Client: My target is the bacterial UPF0301 protein BT_1078, with this sequence: MNIDSDIFKIQSNNVLPSRGKILISEPFLRDATFGRSVVLLIDHTEEGSMGLIINKQLPIFVNDIIKEFKYIENIPLYKGGPIATDTLFYLHTLADIPGAIPISKGLYLNGDFDEIKKYILQGNKVDRYIRFFLGYSGWESEQLSTELKENTWLVSKEENAYLMNGDTKDMWKQALEKLGSKYETWSRFPQVPTFN

My starting design is a nanobody: QVQLVESGGGLVQAGGSLRLSCTASGRTSSIMYSAWFRQAPGKEREFLATVFWSDGATYYMDSVKGRFTISRDKGKNTVYLQMDSLKPEDTAVYYCTATLLFNPNKQYWGQGTQVTVSS

Predicted starting complex, target first:
């Protein structure tokens, strides 16, 4: 096999980004925050883009920051990105939450947090219905297009069942495998440690 | 840093139609989406509909779906709420909102416009 073969050539898949699509980082990205990340795009505009990393779990729970949840089964908390890391975001499938931002059919961001708390405190199931994040990921004007031209990301559309799955350890690999045999090969590359 | 002014409210007979306007000024190029809410006397504020400024995509609550239409005109920095088949239960103060791309936790509100639907 030639070491310069196409299996080692990192190329974007030329799918355009838009709200509700995901960004899948290329396998060799050496970024402590974005390495092997899956990012859900909240919006993509000429002024920039906003997204949430959906597969990077934090070592604390929502229960550690919301005291009303003290007696509730632990709710996972994720790092949505490096910006505004003291700010809570919640991705959910609850259509009747006032002010929630529709991301795609049946998928919403934020809305009236008192209604979210009420839903949870009533004993309703959280897993696969609500996911919580600290911080967000941002791209200024032209930054995401530049990163796409530099082959940093693949772009895909996934079903809500994938996005809301609380078992996130394989999300990056699964997203690559769904894109075809070339990208499935990339999912088997060993990850190198980040040094930052 | 966005100011919103609603207009187009008034008195209308049941079954009639009304179009509300919401004109934005300030940092309007940064608006991610706008929404309409309403509040009847003694009731909690009710979310109605959302429109994204980037592509015009919309979302509606079931209570108004099929009767109300939200839209935007980027050239005029204006969001509209077309209200058809109005009912006395639609009587409320109607508010428009805007949320900016890089400040998604800050929602800007207009002063509201009264809509009164008579029998």
């Amino acid at each position: 096999m030639n070491i310069d073969s196409d299996i080692f050539k990192i190329q974007s898949n030329n799918v355009l980004p838009s709200r509700g699509k995901i960004l899948i980082s290329e396998p060799f990205l050496r970024d402590a925050t974005f390495g092997r990340s899956v990012v859900l795009l909240i919006d993509h505009t000429e002024e920039g883009s906003m997204g949430l990393i959906i597969n990077k779990q934090l070592p604390i729970f929502v229960n550690d920051i919301i005291k009303e949840f003290k007696y509730i089964e632990n709710i996972p908390l994720y790092k949505g990105g490096p910006i505004a890391t003291d700010t809570l975001f919640y991705l959910h499938t609850l259509a009747d939450i006032p002010g929630a931002i529709p991301i795609s059919k049946g998928l919403y961001l934020n809305g009236d947090f008192d209604e979210i708390k009420k839903y949870i405190l009533q004993g309703n199931k959280v897993d696969r219905y609500i996911r919580f994040f600290l911080g967000y990921s941002g791209w200024e004007s032209e930054q995401l297009s530049t990163e796409l031209k530099e082959n940093t990301w693949l772009v895909s559309k996934e079903e809500n069942a994938y996005l809301m799955n609380g078992d996130t350890k394989d999300m990056w690999k699964q997203a690559l495998e769904k894109l075809g045999s070339k990208y499935e090969t990339w999912s088997r590359f060993p990850q190198v440690p980040t040094f930052n | 840093q966005v100011q919103l002014v609603e207009s187009g409210g008034g008195l209308v007979q049941a079954g009639g139609s009304l179009r509300l306007s919401c004109t934005a000024s300030g940092r309007t190029s940064s608006i991610m989406y706008s929404a309409w809410f309403r509040q009847a006397p003694g009731k909690e504020r009710e979310f109605l509909a959302t429109v994204f400024w980037s592509d015009g995509a919309t979302y509606y609550m079931d209570s108004v779906k099929g009767r109300f239409t939200i839209s935007r005109d980027k050239g005029k920095n204006t969001v509209y709420l077309q209200m058809d088949s109005l009912k006395p239960e639609d009587t409320a103060v109607y508010y428009c909102t805007a949320t900016l791309l890089f400040n998604p936790n800050k929602q800007y509100w207009g002063q509201g416009t009264q809509v009164t639907v008579s029998s």

How does it sit on the target?

Consultant: All structures and outcomes here are computed, so a stronger interaction means a better prediction, with no affinity measured. Numbering runs sequentially along each chain, without an antibody scheme.

In CDR2, the binder's Phe52 rests against target Arg19, Asp43, Ile101 and Pro102. Nearby, Asp55 forms a salt bridge with Arg19, and Tyr59 lies on Pro102 and Tyr108. From CDR1, Met32 meets target Asp43 and Tyr33 meets Ile101. In CDR3, Leu101 and Phe102 reach target Glu47, while Pro104 sits on Met50 and Phe89. Framework Phe47 covers target Pro98 and Gly99.

Client: Take my mutations to be on the binder, each set made on the best design so far, the parent sequence. What about Phe52 to Trp with Ser54 to Thr? That CDR2 serine hydrogen-bonds to target Asp43.

Consultant: The modelled interaction gets much stronger, making this the parent sequence. Trp52 keeps the phenylalanine's contacts, reaches target Ile42 and hydrogen-bonds to the backbone of Pro102. Thr54 preserves the bond to Asp43, and binder Leu101 gains target Met50. The larger ring and its NH donor plausibly help, though the mutations are not tested separately.

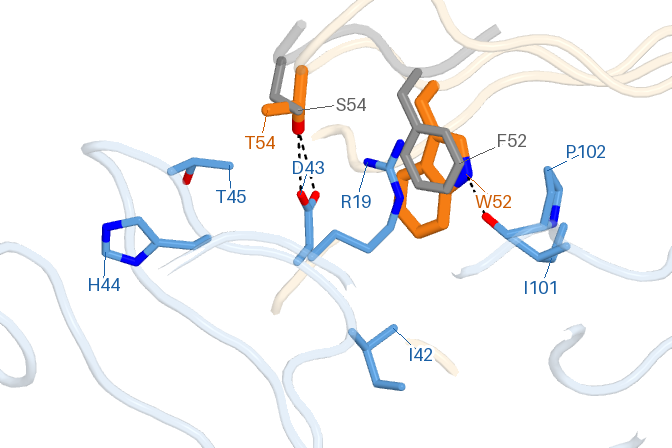
Phe52 to Trp and Ser54 to Thr near target Arg19, Ile42, Asp43 and Pro102, with old side chains gray, new ones orange and target residues blue. Each close-up shows one of several predicted models, with close polar atoms joined by dashes; the discussion ignores those that don't recur across predictions.

Client: And Tyr33 to Trp, Asp55 to Ser and Phe102 to Tyr? Tyr33 touches target Ile101 and Asp55 pairs with Arg19. Phe102 lies against Glu47 and Glu140, its backbone bonded to Tyr136.

Consultant: That design scores far below the parent sequence, with no reliable placement on the target. Serine cannot form the salt bridge, and the enlarged aromatics may crowd their sites, but any of these could be responsible.

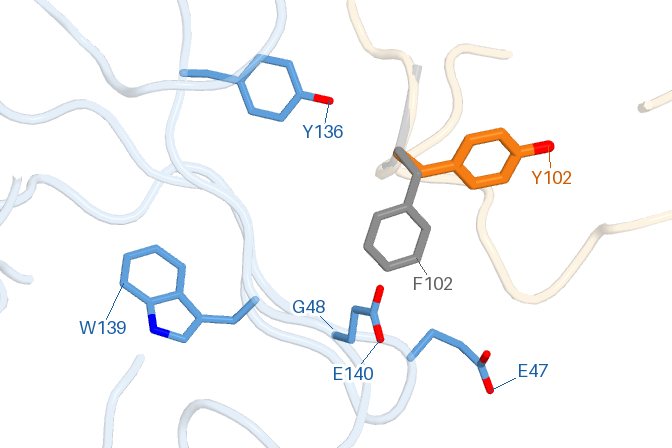
Phe102 to Tyr, overlaid on the parent's pose, near target Glu47, Tyr136 and Glu140.

Client: What about Leu101 to Ser alone? The leucine nestles against target Gly48, Ser49 and Met50.

Consultant: The calculation heavily disfavors it, and the binding pose becomes uncertain. A small polar side chain probably cannot cover that patch as leucine does.

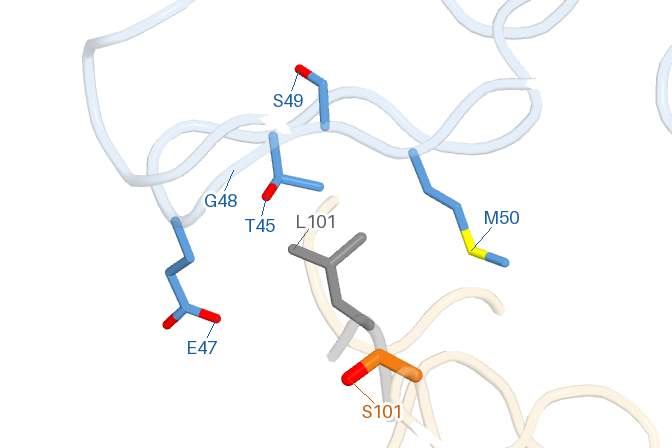
Leu101 to Ser beside target Gly48, Ser49 and Met50.

Client: Suppose I change Trp52 to His and Gln107 to Met. Trp52 spans target Arg19, Ile42, Asp43, Ile101 and Pro102, while Gln107, in CDR3, has no lasting contact.

Consultant: The modelled interaction gets weaker. His52 keeps Arg19 and Pro102, including the backbone hydrogen bond, but lets go of the rest. Met107 makes no stable contact either, and binder Phe102 shifts from target Glu47 toward Gly48, Ser49 and Tyr136. Reduced ring coverage may cost something in this setting, though the pair leaves the cause open.

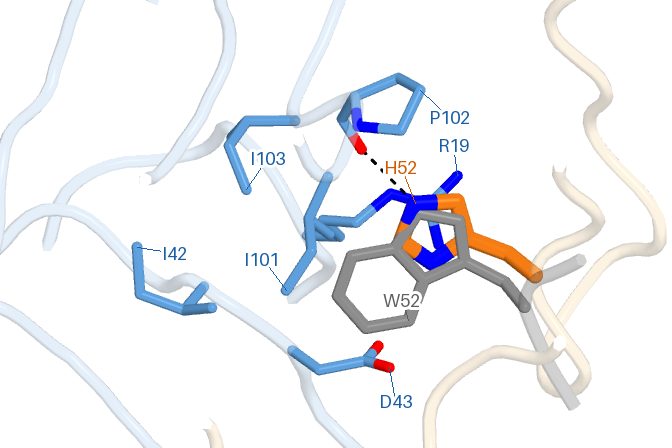
Trp52 to His among target Arg19, Ile42, Asp43, Ile101 and Pro102.

Client: What if Met32 to Leu accompanies Trp52 to His and Gln107 to Met? Met32 touches target Asp43 and Met50.

Consultant: This scores far below the parent sequence, and no dependable pose emerges. The pair alone fares less badly, so branched leucine may fit this spot less well than flexible methionine.

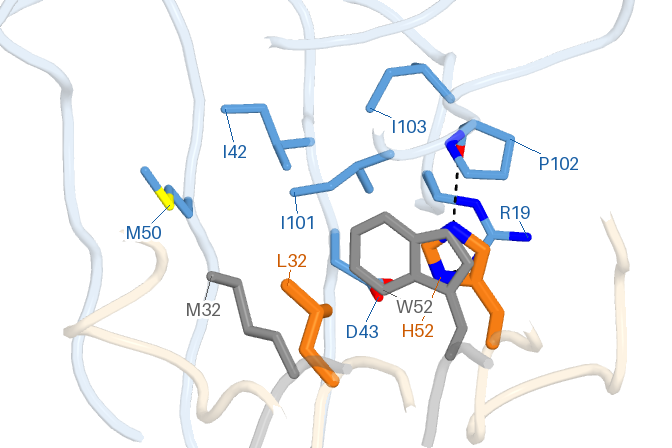
Trp52 to His and Met32 to Leu near target Arg19, Asp43, Met50 and Pro102.

Client: How about Thr58 to Glu in CDR2? The threonine only grazes target Pro102.

Consultant: It is disfavored by the calculation. Glu58 finds no steady partner on the target, and the contacts do little to explain the decline.

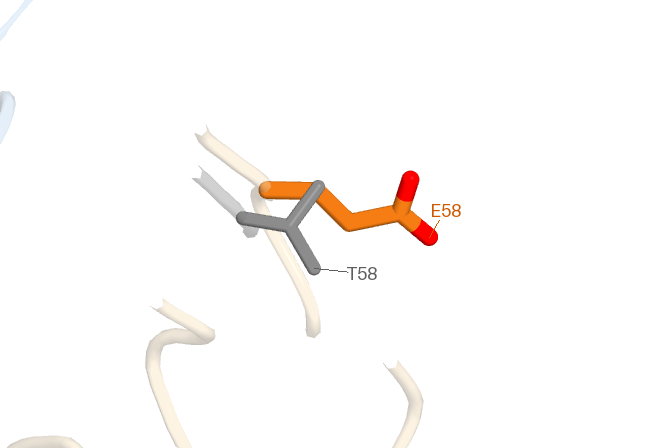
Thr58 to Glu, with no target residue close enough to draw.

Client: Then consider Thr58 to Trp, Phe102 to Asn and Pro104 to Thr. Phe102 is the ring by target Glu47 and Glu140, and Pro104 rests on Met50, Phe89 and Tyr136.

Consultant: The modelled interaction gets much weaker, leaving no trustworthy pose. CDR3 trades nonpolar rings for polar groups and loses proline's rigidity, which may undo its fit. Trp58 could also contribute.

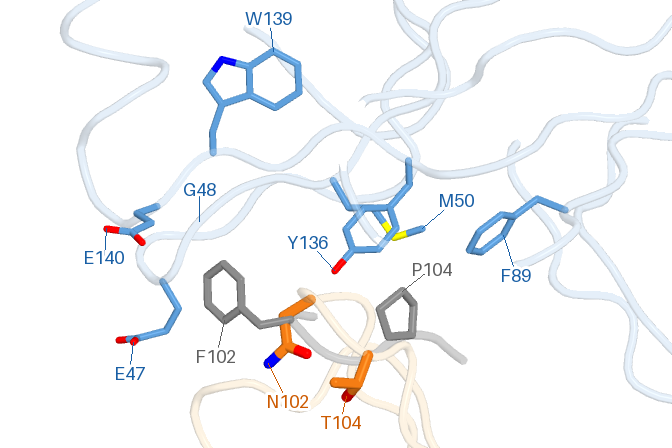
Pro104 to Thr and Phe102 to Asn, overlaid on the parent's pose, near target Glu47, Met50, Phe89 and Tyr136.

Client: What happens with Ser29 to His, Trp52 to Gln and Thr58 to Val? Ser29, in CDR1, touches target Glu47, and the other two sit by Pro102 as before.

Consultant: The calculation strongly disfavors the combination and cannot settle on a pose. Glutamine can hydrogen-bond but has no ring to lay against target Arg19. That is one possible cause, entangled with the other mutations.

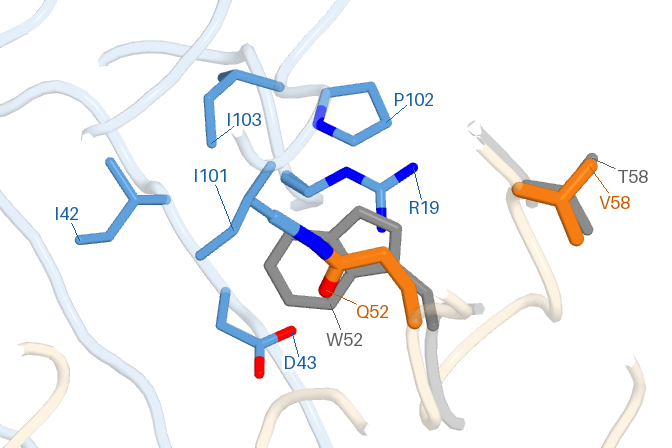
Trp52 to Gln and Thr58 to Val near target Arg19, Asp43, Ile101 and Pro102.

Client: And Ala57 to Gly, Tyr59 to Val and Pro104 to Arg? Ala57, in CDR2, brushes target Arg19. Tyr59 lies on Pro102 and Tyr108 and bonds to the Ala95 backbone, while Pro104 occupies the Met50 and Phe89 patch.

Consultant: It scores far below the parent sequence, without a convincing placement. Valine lacks tyrosine's reach and hydroxyl, arginine brings charge to a nonpolar patch, and glycine can loosen a loop. Their shares cannot be separated.

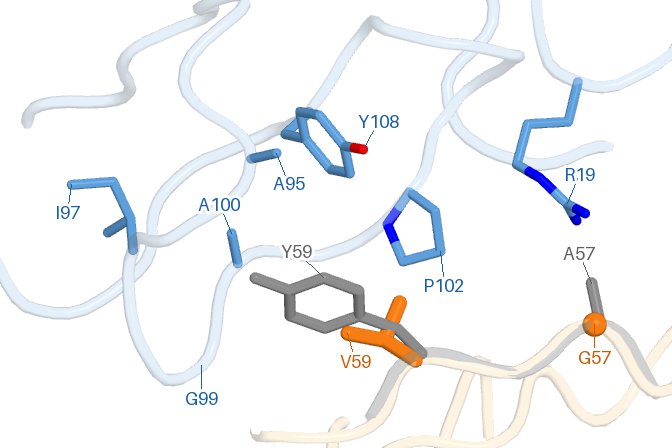
Tyr59 to Val and Ala57 to Gly, overlaid on the parent's pose, near target Arg19, Ala95, Pro102 and Tyr108.

Client: What does Trp52 to His do by itself, in that site between target Arg19 and Pro102?

Consultant: The modelled interaction gets much weaker. His52 lies against Arg19 and hydrogen-bonds to it, but loses the tryptophan's other contacts, including the Pro102 backbone bond. In this parent sequence, holding only the arginine seems insufficient.

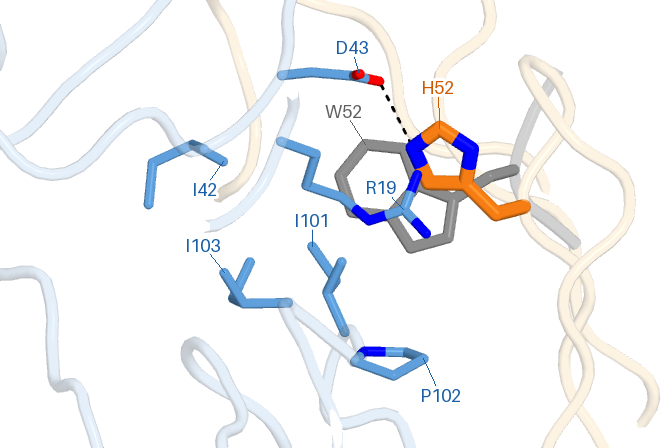
Trp52 to His beside target Arg19, Asp43, Ile101 and Pro102.

Client: How about Ser29 to Asn, Thr54 to Ile and Tyr59 to Phe? Ser29 meets target Glu47, Thr54 bonds to Asp43, and Tyr59 bonds to the Ala95 backbone.

Consultant: The set is heavily disfavored by the calculation, and its pose is unresolved. Every mutation removes a hydroxyl, and Ile54 and Phe59 cannot make their predecessors' side-chain hydrogen bonds. That may matter, though no single loss is isolated.

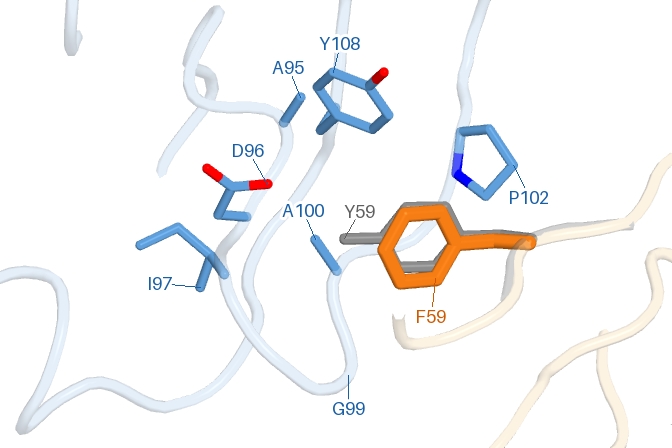
Tyr59 to Phe, overlaid on the parent's pose, near target Ala95, Pro102 and Tyr108.

Client: And Gln107 to Met alone, where the glutamine has no steady target partner?

Consultant: That scores below the parent sequence. Met107 has no steady partner either, but binder Asn105 loses a hydrogen bond to target Thr87, and Phe102 moves from target Glu47 toward Gly48 and Gly138. The effect may be indirect, through the shape of CDR3.

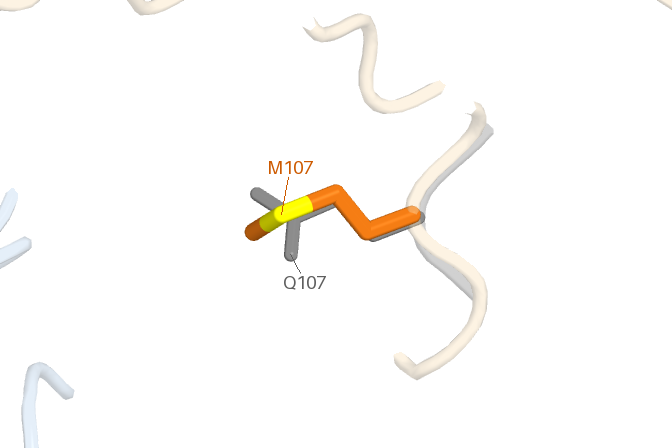
Gln107 to Met, with no target residue near enough to show.

Client: What about Tyr33 to Val, Ala57 to Glu and Gln107 to Met? Tyr33 leans on target Ile101, Ala57 skims Arg19, and Gln107 stays clear.

Consultant: The modelled interaction gets stronger, so all three mutations enter the parent sequence. Glu57 joins Asp55 in forming a salt bridge to target Arg19. Val33 still touches Ile101, and Met107 grazes Gly99. Binder Trp52 picks up target Ile103, while Met32 and Leu101 lose Met50. The added charge pairing is an appealing explanation, but neither Glu57 nor Val33 is tested alone.

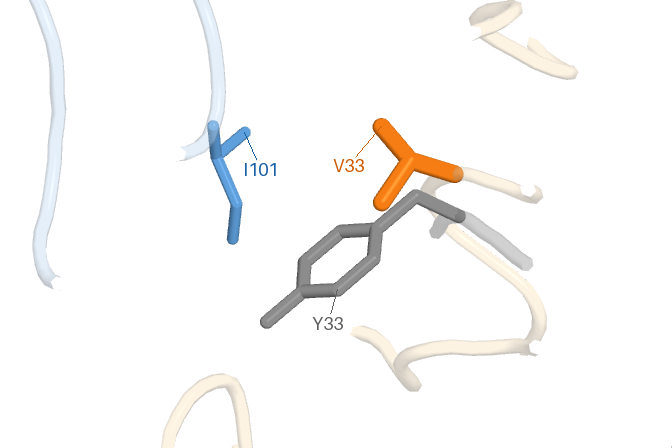
Tyr33 to Val beside target Ile101.

Client: On that parent sequence, what does Met32 to Leu do? The methionine now rests on target Asp43.

Consultant: The calculation disfavors it. Leu32 keeps Asp43 and adds target Ile101, so lost contacts are not the explanation. As with the earlier leucine design, methionine's flexibility may suit the site better.

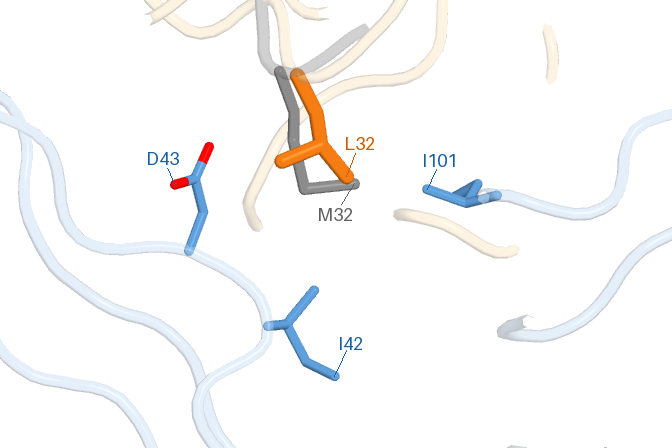
Met32 to Leu near target Ile42, Asp43 and Ile101.

Client: And Trp52 to His on this background? The tryptophan touches target Arg19, Asp43, Ile101, Pro102 and Ile103, and bonds to the Pro102 backbone.

Consultant: Here it scores above the parent sequence and takes its place. His52 covers less surface, and binder Thr54 loses its bond to target Asp43. However, the histidine now hydrogen-bonds to both Arg19 and the Pro102 backbone, whereas the earlier posed histidine designs manage one or the other. Perhaps neighboring Glu57 holds the arginine where a small ring can link both.

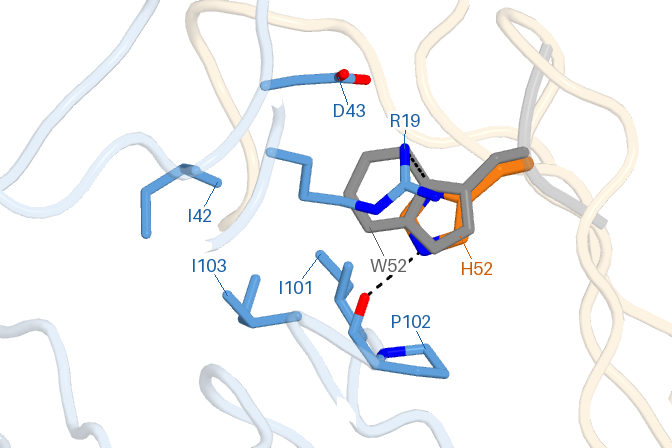
Trp52 to His near target Arg19, Ile101, Pro102 and Ile103.

Client: What about Asp55 to Met, Thr99 to Tyr and Asn105 to Ala? Asp55 pairs with target Arg19. In CDR3, Thr99 just reaches Ile101 and Asn105 hydrogen-bonds to Asn110.

Consultant: The modelled interaction gets much weaker, and no credible pose remains. Losing the salt bridge and hydrogen bond could explain it, as could the bulk of Tyr99.

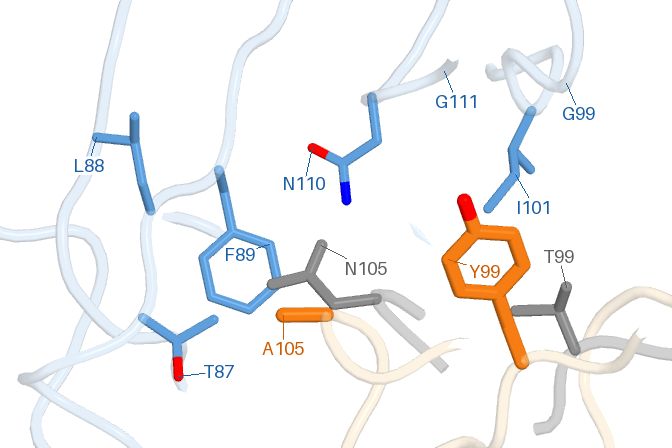
Asn105 to Ala and Thr99 to Tyr near target Phe89, Ile101 and Asn110.

Client: Which design comes out best overall?

Consultant: The one carrying Val33, His52, Thr54, Glu57 and Met107. It scores far above the starting design, with a confidently predicted interface. Its sequence is: QVQLVESGGGLVQAGGSLRLSCTASGRTSSIMVSAWFRQAPGKEREFLATVHWTDGETYYMDSVKGRFTISRDKGKNTVYLQMDSLKPEDTAVYYCTATLLFNPNKMYWGQGTQVTVSS

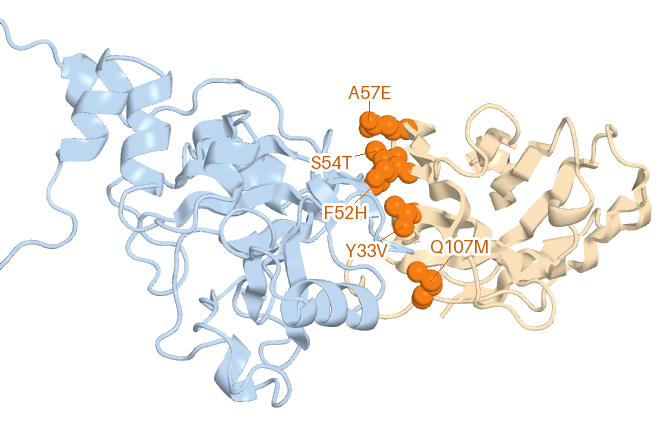
The final complex, with the target pale blue, the binder pale orange and side chains that differ from the start as orange spheres.

Client: So what does this target want from a binder?

Consultant: The predictions favor acidic side chains at binder positions 55 and 57 around target Arg19, and a hydrogen-bonding ring at 52 that reaches the Pro102 backbone. Tryptophan is preferred there until Val33, Glu57 and Met107 are present, when histidine overtakes it. Binder Tyr59 supplies a ring for target Pro102 and Tyr108 and a hydroxyl for the Ala95 backbone. Methionine suits position 32, and valine suffices at 33 in the final combination.

In CDR3, the predictions favor nonpolar Leu101, Phe102 and Pro104 over the target surface around Gly48, Met50 and Phe89, with Asn105 bonding to target Asn110.

The clearest mutations to avoid are Leu101 to Ser, Met32 to Leu and Thr58 to Glu, along with His52 or Met107 introduced alone into the earlier background. Replacing Asp55, Tyr59, Phe102 or Pro104 also looks risky, although that evidence comes only from combined mutations.